The starting design is a 72-residue minibinder that lays two helices against TsaE, a bacterial tRNA threonylcarbamoyladenosine biosynthesis protein.

Target sequence: MKEIKTFTSCRPEETEEFAVELAKLFKPGDVVLLNGDLGSGKTFLVKAICKIWQNLDEPSSPTFTLINHYQGRVPVNHFDFYRLTCVAELDQLGWEEWINNISVTFIEWPRLIEEQLDSFYKLTIEMKGNCRYFTLLRSEKKQ

Starting binder sequence: MKEKKEKNEKIFRFLVFKINLPLHKILVKIYNKVKKKYGDSEEGFEIIVFYYKIYKSILKFFKEILKKIYLN

Predicted structure:
């Protein structure tokens, strides 16, 4: 894993500033793993990015639906794997069809899928007080 | 209660695997066909938006039904 970028946000407006940078960086076909505790701002960040891309609907937590899709010029797939218990359930998703060259995919609670991905970003969000510390890593796995 | 947790888990699995996943696979196929024929044109985007709204309406309908059944 290679560190690409770090950012500190102590206000929602600062997180929105970071989202502008991320929206310029992420391209169709990219997979972004969101690592952080409950309440760390994973869904808020997805909302901020989708607002910049002007997706048709405001993102909401996909914990109950597993997958939310936000259509737009940059289509977005938004997964939350918190409730999955095993790889077999992950395979039933047909997740390979969701992770394709036409969408950017954000995955909250990615523990079951990370080892199956070849290329992805990993964004870790750490909360300390009112501030959030973002660390963006890039994976590049050889064959 | 243990029974309520088991019912909630069954509802979650039904919504995900019987409703959302099949509908999304259809939406992805429609998207790919539209992009192949229309590219990034405004006409193509309007078709995608039409099917996307249908997809969302169906999901919303089932979410509301499941909430009513199990929110007593």
């Amino acid at each position: 894993m290679k560190e690409i970028k770090t950012f500190t946000s102590c206000r929602p407006e600062e997180t929105e500033e970071f989202a502008v940078e991320l929206a310029k960086l992420f391209k169709p076909g990219d997979v972004v793993l969101l690592n952080g505790d409950l309440g760390s701002g994973k869904t808020f960040l997805v909302k901020a990015i989708c607002k910049i891309w002007q997706n048709l609907d405001e993102p909401s937590s996909p914990t109950f639906t597993l997958i939310n899709h936000y259509q737009g010029r940059v289509p977005v797939n938004h997964f939350d794997f918190y409730r999955l218990t095993c790889v077999a359930e992950l395979d039933q998703l047909g997740w390979e069809e969701w992770i394709n060259n036409i969408s950017v995919t954000f995955i909250e609670w990615p523990r079951l899928i990370e080892e199956q991905l070849d290329s992805f970003y990993k964004l870790t969000i750490e909360m300390k007080g009112n501030c959030r510390y973002f660390t963006l890593l890039r994976s590049e796995k050889k064959q | 209660m243990k029974e309520k947790k088991e019912k909630n888990e069954k509802i979650f699995r039904f919504l995900v695997f019987k409703i959302n996943l099949p509908l999304h696979k259809i939406l992805v196929k429609i998207y790919n066909k539209v992009k192949k024929k229309y590219g990034d044109s405004e006409e193509g985007f309007e078709i995608i938006v039409f099917y996307y709204k249908i997809y969302k309406s169906i999901l919303k309908f089932f979410k509301e039904i499941l909430k009513k059944i199990y929110l007593n």

On the binder's first helix, E9 and R13 form salt bridges with target R83 and E89, H24 sits against target H69 and W98, and Y31 reaches target Q71, P75 and I102. On the second helix, binder E42 pairs with target R73, while binder Y52 rests among target L56, D57, H69, Y70 and Q71.

All structures and outcomes here are computed predictions, untested by experiment. Each trial makes substitutions in the running best, which at first is the starting design.

## Trial 1: Y31V/I48S

Binder Y31 lies against target Q71, P75 and I102, and binder I48 also meets Q71. The Y31V/I48S variant has a predicted affinity similar to that of the running best, and is not kept. Both smaller side chains only graze the target, but binder K25 and V28 now reach target W98, which may offset the loss.

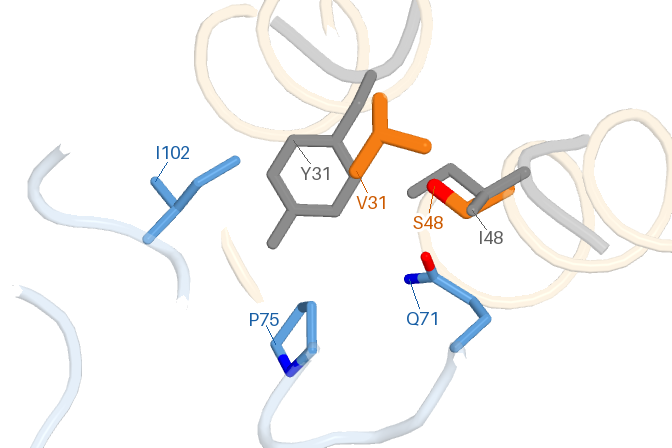
Y31V/I48S beside target Q71, P75 and I102, with old side chains in gray, new ones in orange and target residues in blue. These views use one predicted model apiece and draw its polar contacts as dashes; the discussion ignores those that don't recur across predictions.

## Trial 2: H24Y/I48V

Binder H24 rests on target H69 and W98, and binder I48 on target Q71. When H24Y/I48V is introduced, predicted binding improves greatly, and this variant becomes the running best.

Y24 keeps the histidine's packing partners and adds hydrogen bonds to target N77, N100 and S103, while V48 still meets Q71. Binder R13 also gains packing against target E89 and L93, and binder V16 against target I67. Tyrosine plausibly suits this site because its ring covers aromatic neighbors while its hydroxyl reaches polar groups beyond them, though neither substitution is tested alone.

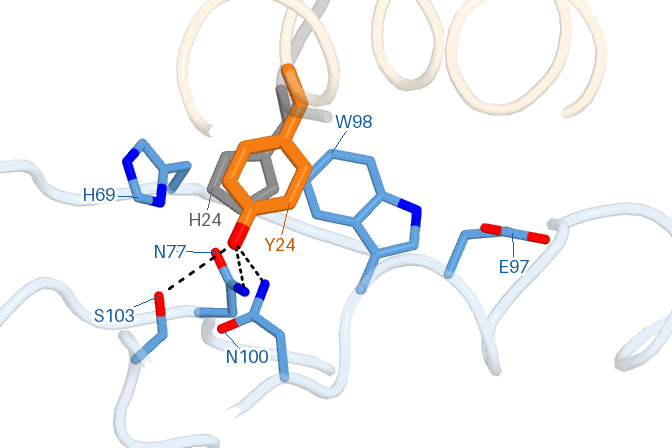
H24Y, with the old binder laid onto the new pose, among target H69, N77, E97, W98, N100 and S103.

## Trial 3: Y31H

In the new running best, binder Y31 covers target P75 and I102. The predicted effect of Y31H on binding is a large reduction. H31 retains only I102, and the packing just gained by binder R13 and V16 disappears. A more polar ring is probably a poor match for this nonpolar patch.

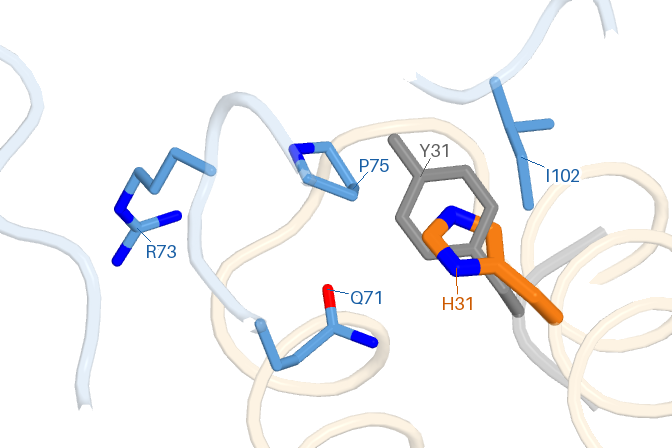
Y31H beside target Q71, R73, P75 and I102.

## Trial 4: Y31H/S57A

The same change at binder Y31, over target P75 and I102, is paired with one at binder S57, a second-helix residue with no lasting target contact. Carrying Y31H/S57A, the modelled complex appears far less stable than the running best. H31 again loses P75, and binder R13 loses its salt bridge to target E89. A57 stays off the interface and offers no evident rescue.

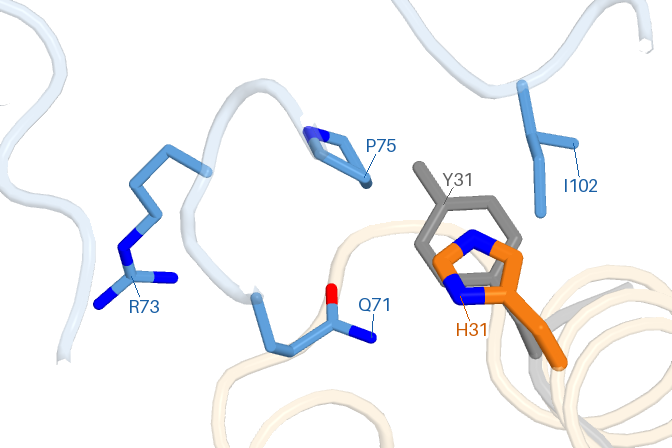
The Y31H substitution of this pair, with target Q71, R73, P75 and I102.

## Trial 5: K56Q

Binder K56, on the second helix, only brushes target D57 and H69. Predicted affinity for the K56Q variant is far lower than for the running best, and the binder cannot be placed reliably. Such light contacts do not explain so large a drop, although the lysine's positive charge may matter near the acidic D57.

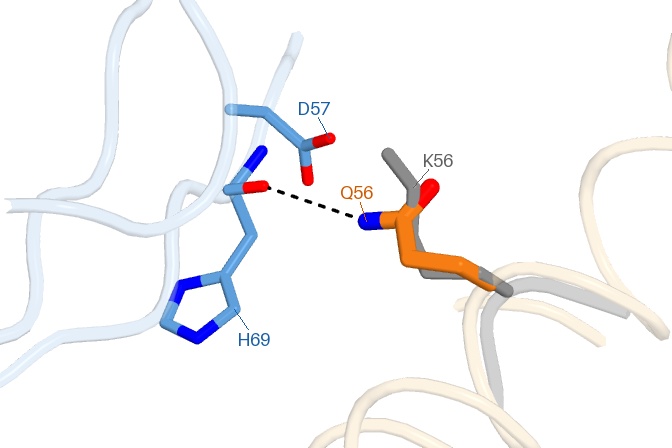
K56Q near target D57 and H69.

## Trial 6: K56E

Here binder K56, at the edge of target D57 and H69, has its charge reversed. With K56E in the running best, predicted binding declines sharply, and again no dependable pose emerges. Repulsion from D57 could contribute, but neutral glutamine also fares badly, so losing the lysine is the likelier common cause.

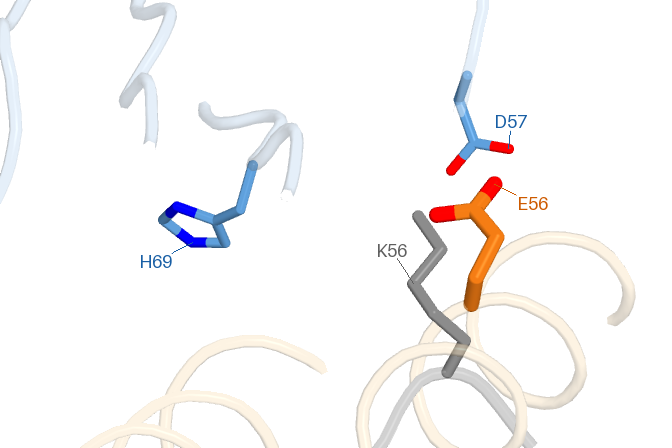
K56E near target D57 and H69.

## Trial 7: F12W

Binder F12, on the first helix, makes slight contact with target F64. Judged against the running best, F12W brings a large reduction in predicted binding. W12 hydrogen-bonds to the F64 backbone and leans on target R83, but the pose shifts and binder R13 and V16 lose packing. The bulkier ring seems to win local contacts at the expense of the wider fit.

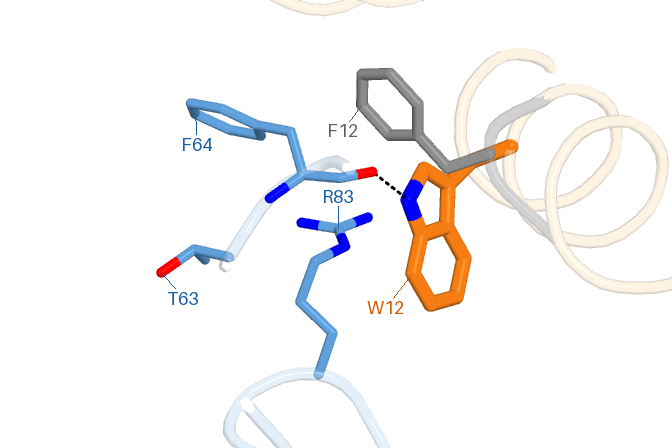
F12W, with the old binder laid onto the new pose, near target T63, F64 and R83.

## Trial 8: N20Q/I26K

On the first helix, binder N20 touches target W98, while binder I26 has no persistent partner on the target. With N20Q/I26K, the complex is predicted to be much less stable than the running best. Q20 hydrogen-bonds to the backbone of target I67 instead of resting on W98, and binder R13 and V16 lose target L93. K26 makes no steady contact. Either the longer amide or the new charge could be responsible.

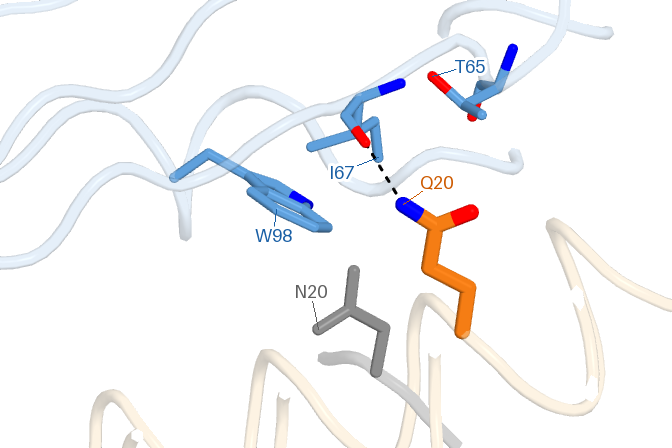
N20Q among target T65, I67 and W98.

## Trial 9: Y31S

Binder Y31, lying on target P75 and I102, becomes a small polar residue. The Y31S variant has a much lower computed affinity than the running best. S31 holds neither partner, and binder R13 and V16 lose packing as they do with histidine. Since valine was tolerated in trial 1, albeit in another background, nonpolar character may matter more here than size.

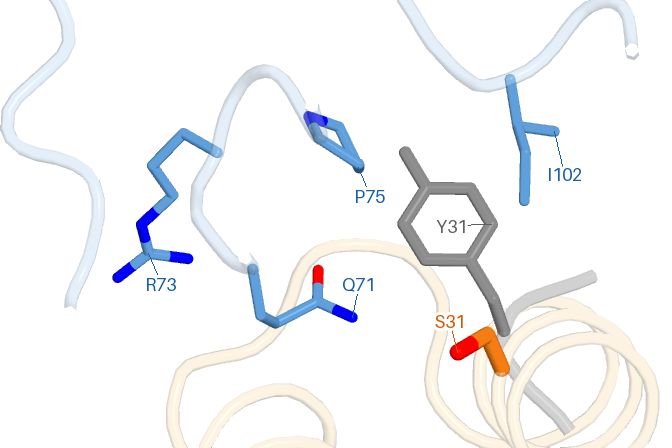
Y31S beside target Q71, R73, P75 and I102.

## Trial 10: F45Y

Binder F45, on the second helix, lies over the target loop residues G72 and R73. When F45Y is introduced, predicted binding holds steady, and the running best keeps its phenylalanine. Y45 covers the same residues, suggesting that the ring does the work and the hydroxyl adds little.

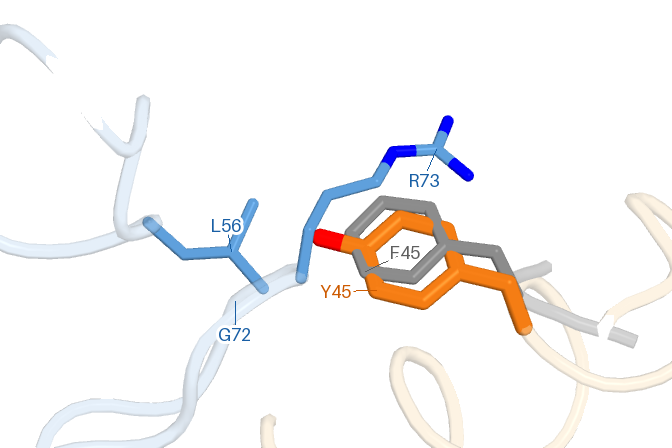
F45Y with target L56, G72 and R73.

## Trial 11: K5W/K63L

Binder K5 has no steady contact with the target, and binder K63 just grazes target T65. The predicted effect of K5W/K63L is neutral, so neither is carried forward. W5 and L63 engage the target no more than the lysines do. Target E89 swaps its salt bridge from binder R13 to K10, apparently an even trade.

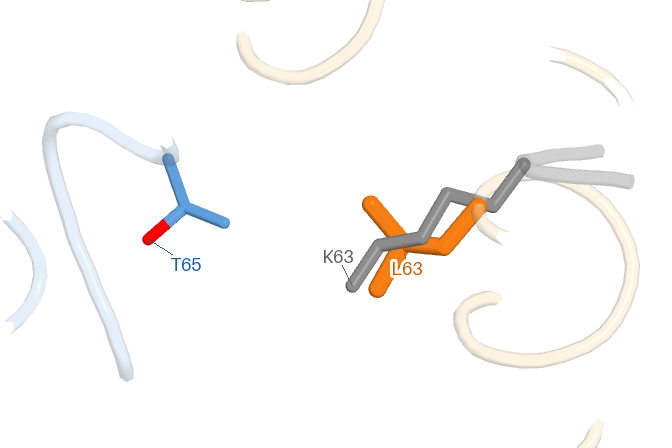
K63L near target T65.

## Trial 12: Y52F

Binder Y52 nestles against target L56, D57, H69 and Q71, hydrogen-bonding to D57 and the H69 backbone. Carrying Y52F, the modelled complex appears far less stable than the running best, and the binder has no reliable placement. Only the hydroxyl has been removed, which suggests that its hydrogen bonding anchors the second helix.

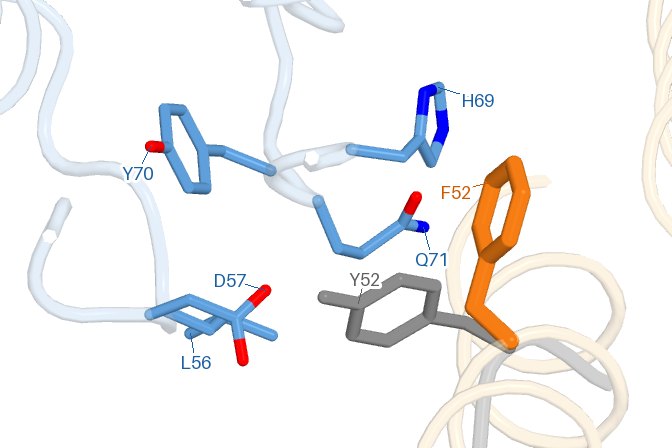
Y52F among target L56, D57, H69, Y70 and Q71.

## Trial 13: P22K

Binder P22 sits within the first helix and has no lasting target contact. The P22K variant has a higher predicted affinity than the running best and replaces it, carrying H24Y/I48V along.

K22 is also off the interface. Binder R13 moves from target E89 to target F64 and the like-charged R83, while binder E9 loses its salt bridge to R83. These changes do not readily explain the gain. Proline lacks the backbone NH needed for helical hydrogen bonding, so replacing it may let the helix sit better.

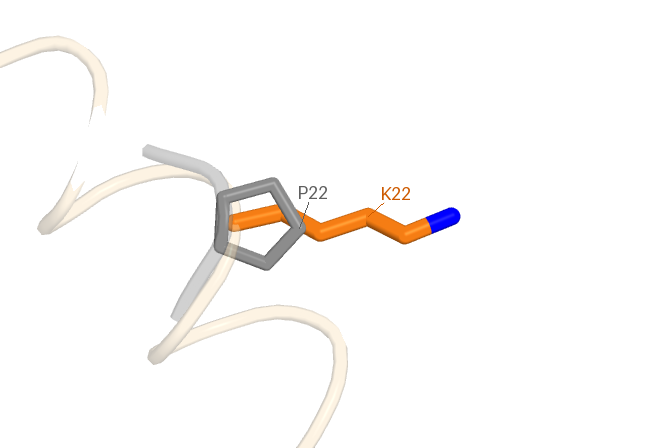
P22K, with no target residue close enough to be drawn.

## Trial 14: N20F/Y52F

Binder N20 rests on target W98, and binder Y52 still hydrogen-bonds to target D57 and the H69 backbone. When N20F/Y52F enters the new running best, predicted binding declines steeply and no trustworthy pose is found. Y52F alone did the same earlier, so this says little about phenylalanine at position 20.

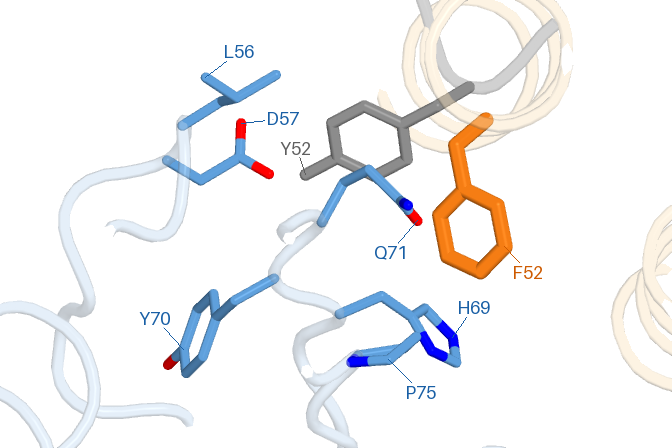
Y52F with target L56, D57, H69, Y70, Q71 and P75.

## Trial 15: E64D

Binder E64, on the second helix, makes no regular contact with the target. The effect of E64D on predicted binding is neutral, and it is not adopted. D64 keeps the charge and also stays off the interface. A salt bridge appears between binder K56 and target D57 without evident benefit.

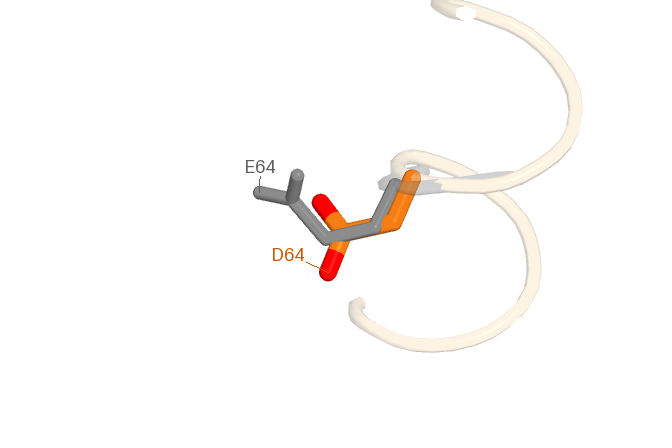
E64D, with no target residue near enough to show.

## Trial 16: K63E

Binder K63 skims target T65. Carrying K63E, the modelled complex appears about as stable as the running best, which stays unchanged. E63 touches T65 just as lightly. Unlike binder position 56, this site has an uncharged partner, which may be why it accepts a charge reversal.

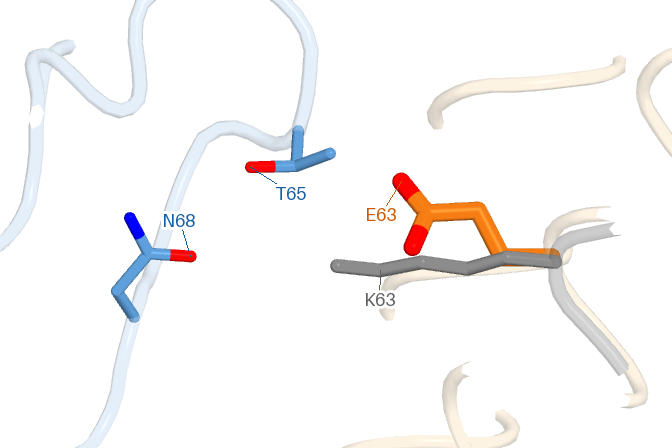
K63E near target T65 and N68.

## Trial 17: L21V/F45E

Binder L21 presses against target E97 and W98, and binder F45 against target G72 and R73. Predicted affinity for L21V/F45E falls far below that of the running best. V21 keeps both partners, whereas E45 loses the loop despite the arginine's opposite charge. Binder K18 also lets go of target L93. The missing ring is a likely cause, but the shorter side chain at 21 may share the blame.

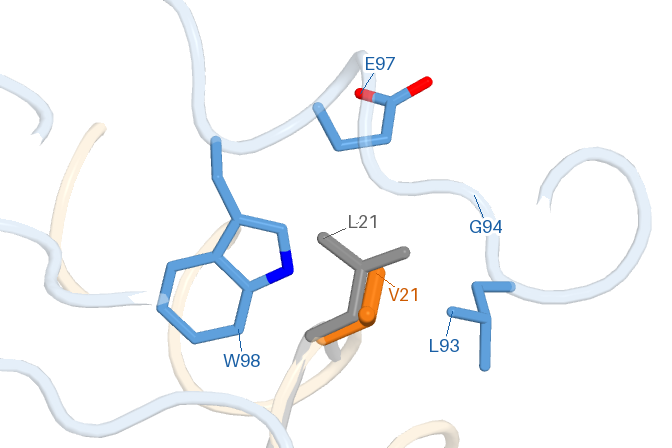
L21V beside target L93, G94, E97 and W98.

## Trial 18: V28L/Y31L

Binder V28 and Y31 both touch target I102. When V28L/Y31L is introduced, predicted binding holds steady, and the pair is not retained. L28 lightly contacts target N100 and I102, and L31 only brushes target Q71. This fits a tolerance for nonpolar residues at 31, though these faint contacts do not explain it and L28 may be compensating.

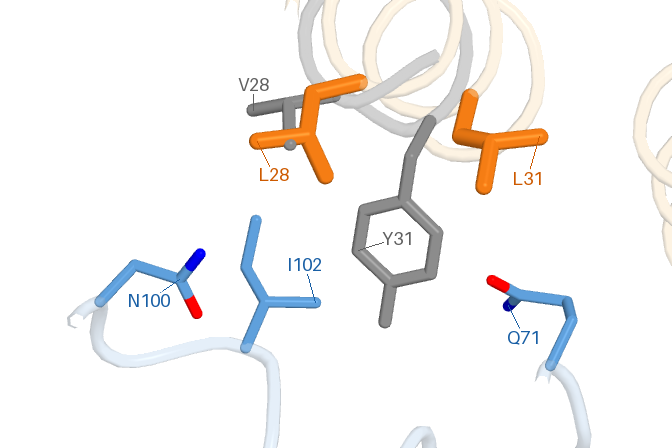
V28L/Y31L with target Q71, N100 and I102.

## Trial 19: K25V/Y52W

Binder K25 forms a salt bridge with target E97, while binder Y52 links target D57 to the H69 backbone. Against the running best, the predicted effect of K25V/Y52W is a large reduction in binding. V25 cannot form the salt bridge. W52 keeps the backbone hydrogen bond but loses the one to D57, along with packing against target H69 and Y70. Either substitution could account for the drop.

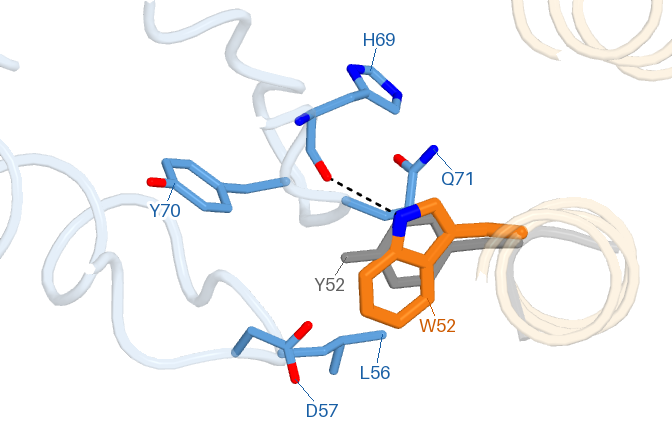
Y52W among target L56, D57, H69, Y70 and Q71.

## The final design

The overall best carries P22K/H24Y/I48V. It is predicted to bind far better than the starting design, and its interface is modelled with confidence.

Final binder sequence: MKEKKEKNEKIFRFLVFKINLKLYKILVKIYNKVKKKYGDSEEGFEIVVFYYKIYKSILKFFKEILKKIYLN

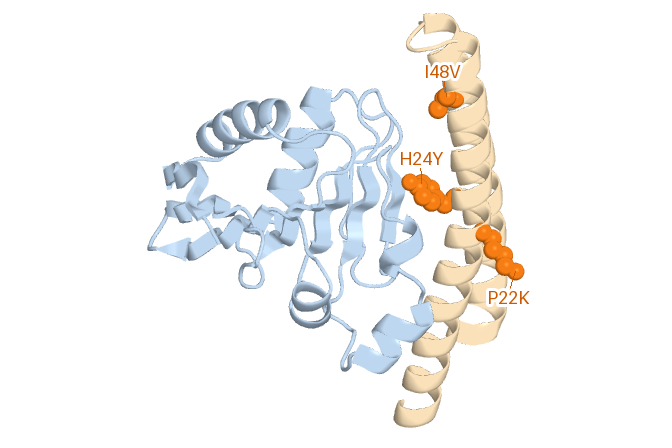
The whole final complex, with the target in pale blue, the binder in pale orange and side chains that differ from the start as orange spheres.

## What this target wants from a binder

The predictions favor a tyrosine on each binder helix. Y52 hydrogen-bonds to target D57 and the H69 backbone, and even phenylalanine cannot stand in for it. Binder Y24, introduced together with V48, packs against target H69 and W98 while hydrogen-bonding to N77 and N100.

Around these, the models favor nonpolar surface: an aromatic ring at binder 45 over target G72 and R73, and tyrosine or perhaps an aliphatic residue at binder 31. Binder F17, never varied, ends up in a hydrophobic cluster of target L66, I67, F79, L93, W95 and W98. Lysine is preferred at binder 56, near target D57, and does better than proline at binder 22.

The predictions argue against histidine or serine at binder 31, tryptophan at 12, and glutamine or glutamate at 56. N20Q/I26K, L21V/F45E and K25V/Y52W are disfavored as pairs. Binder positions 5, 63 and 64 accept the substitutions tried, but offer no predicted gain.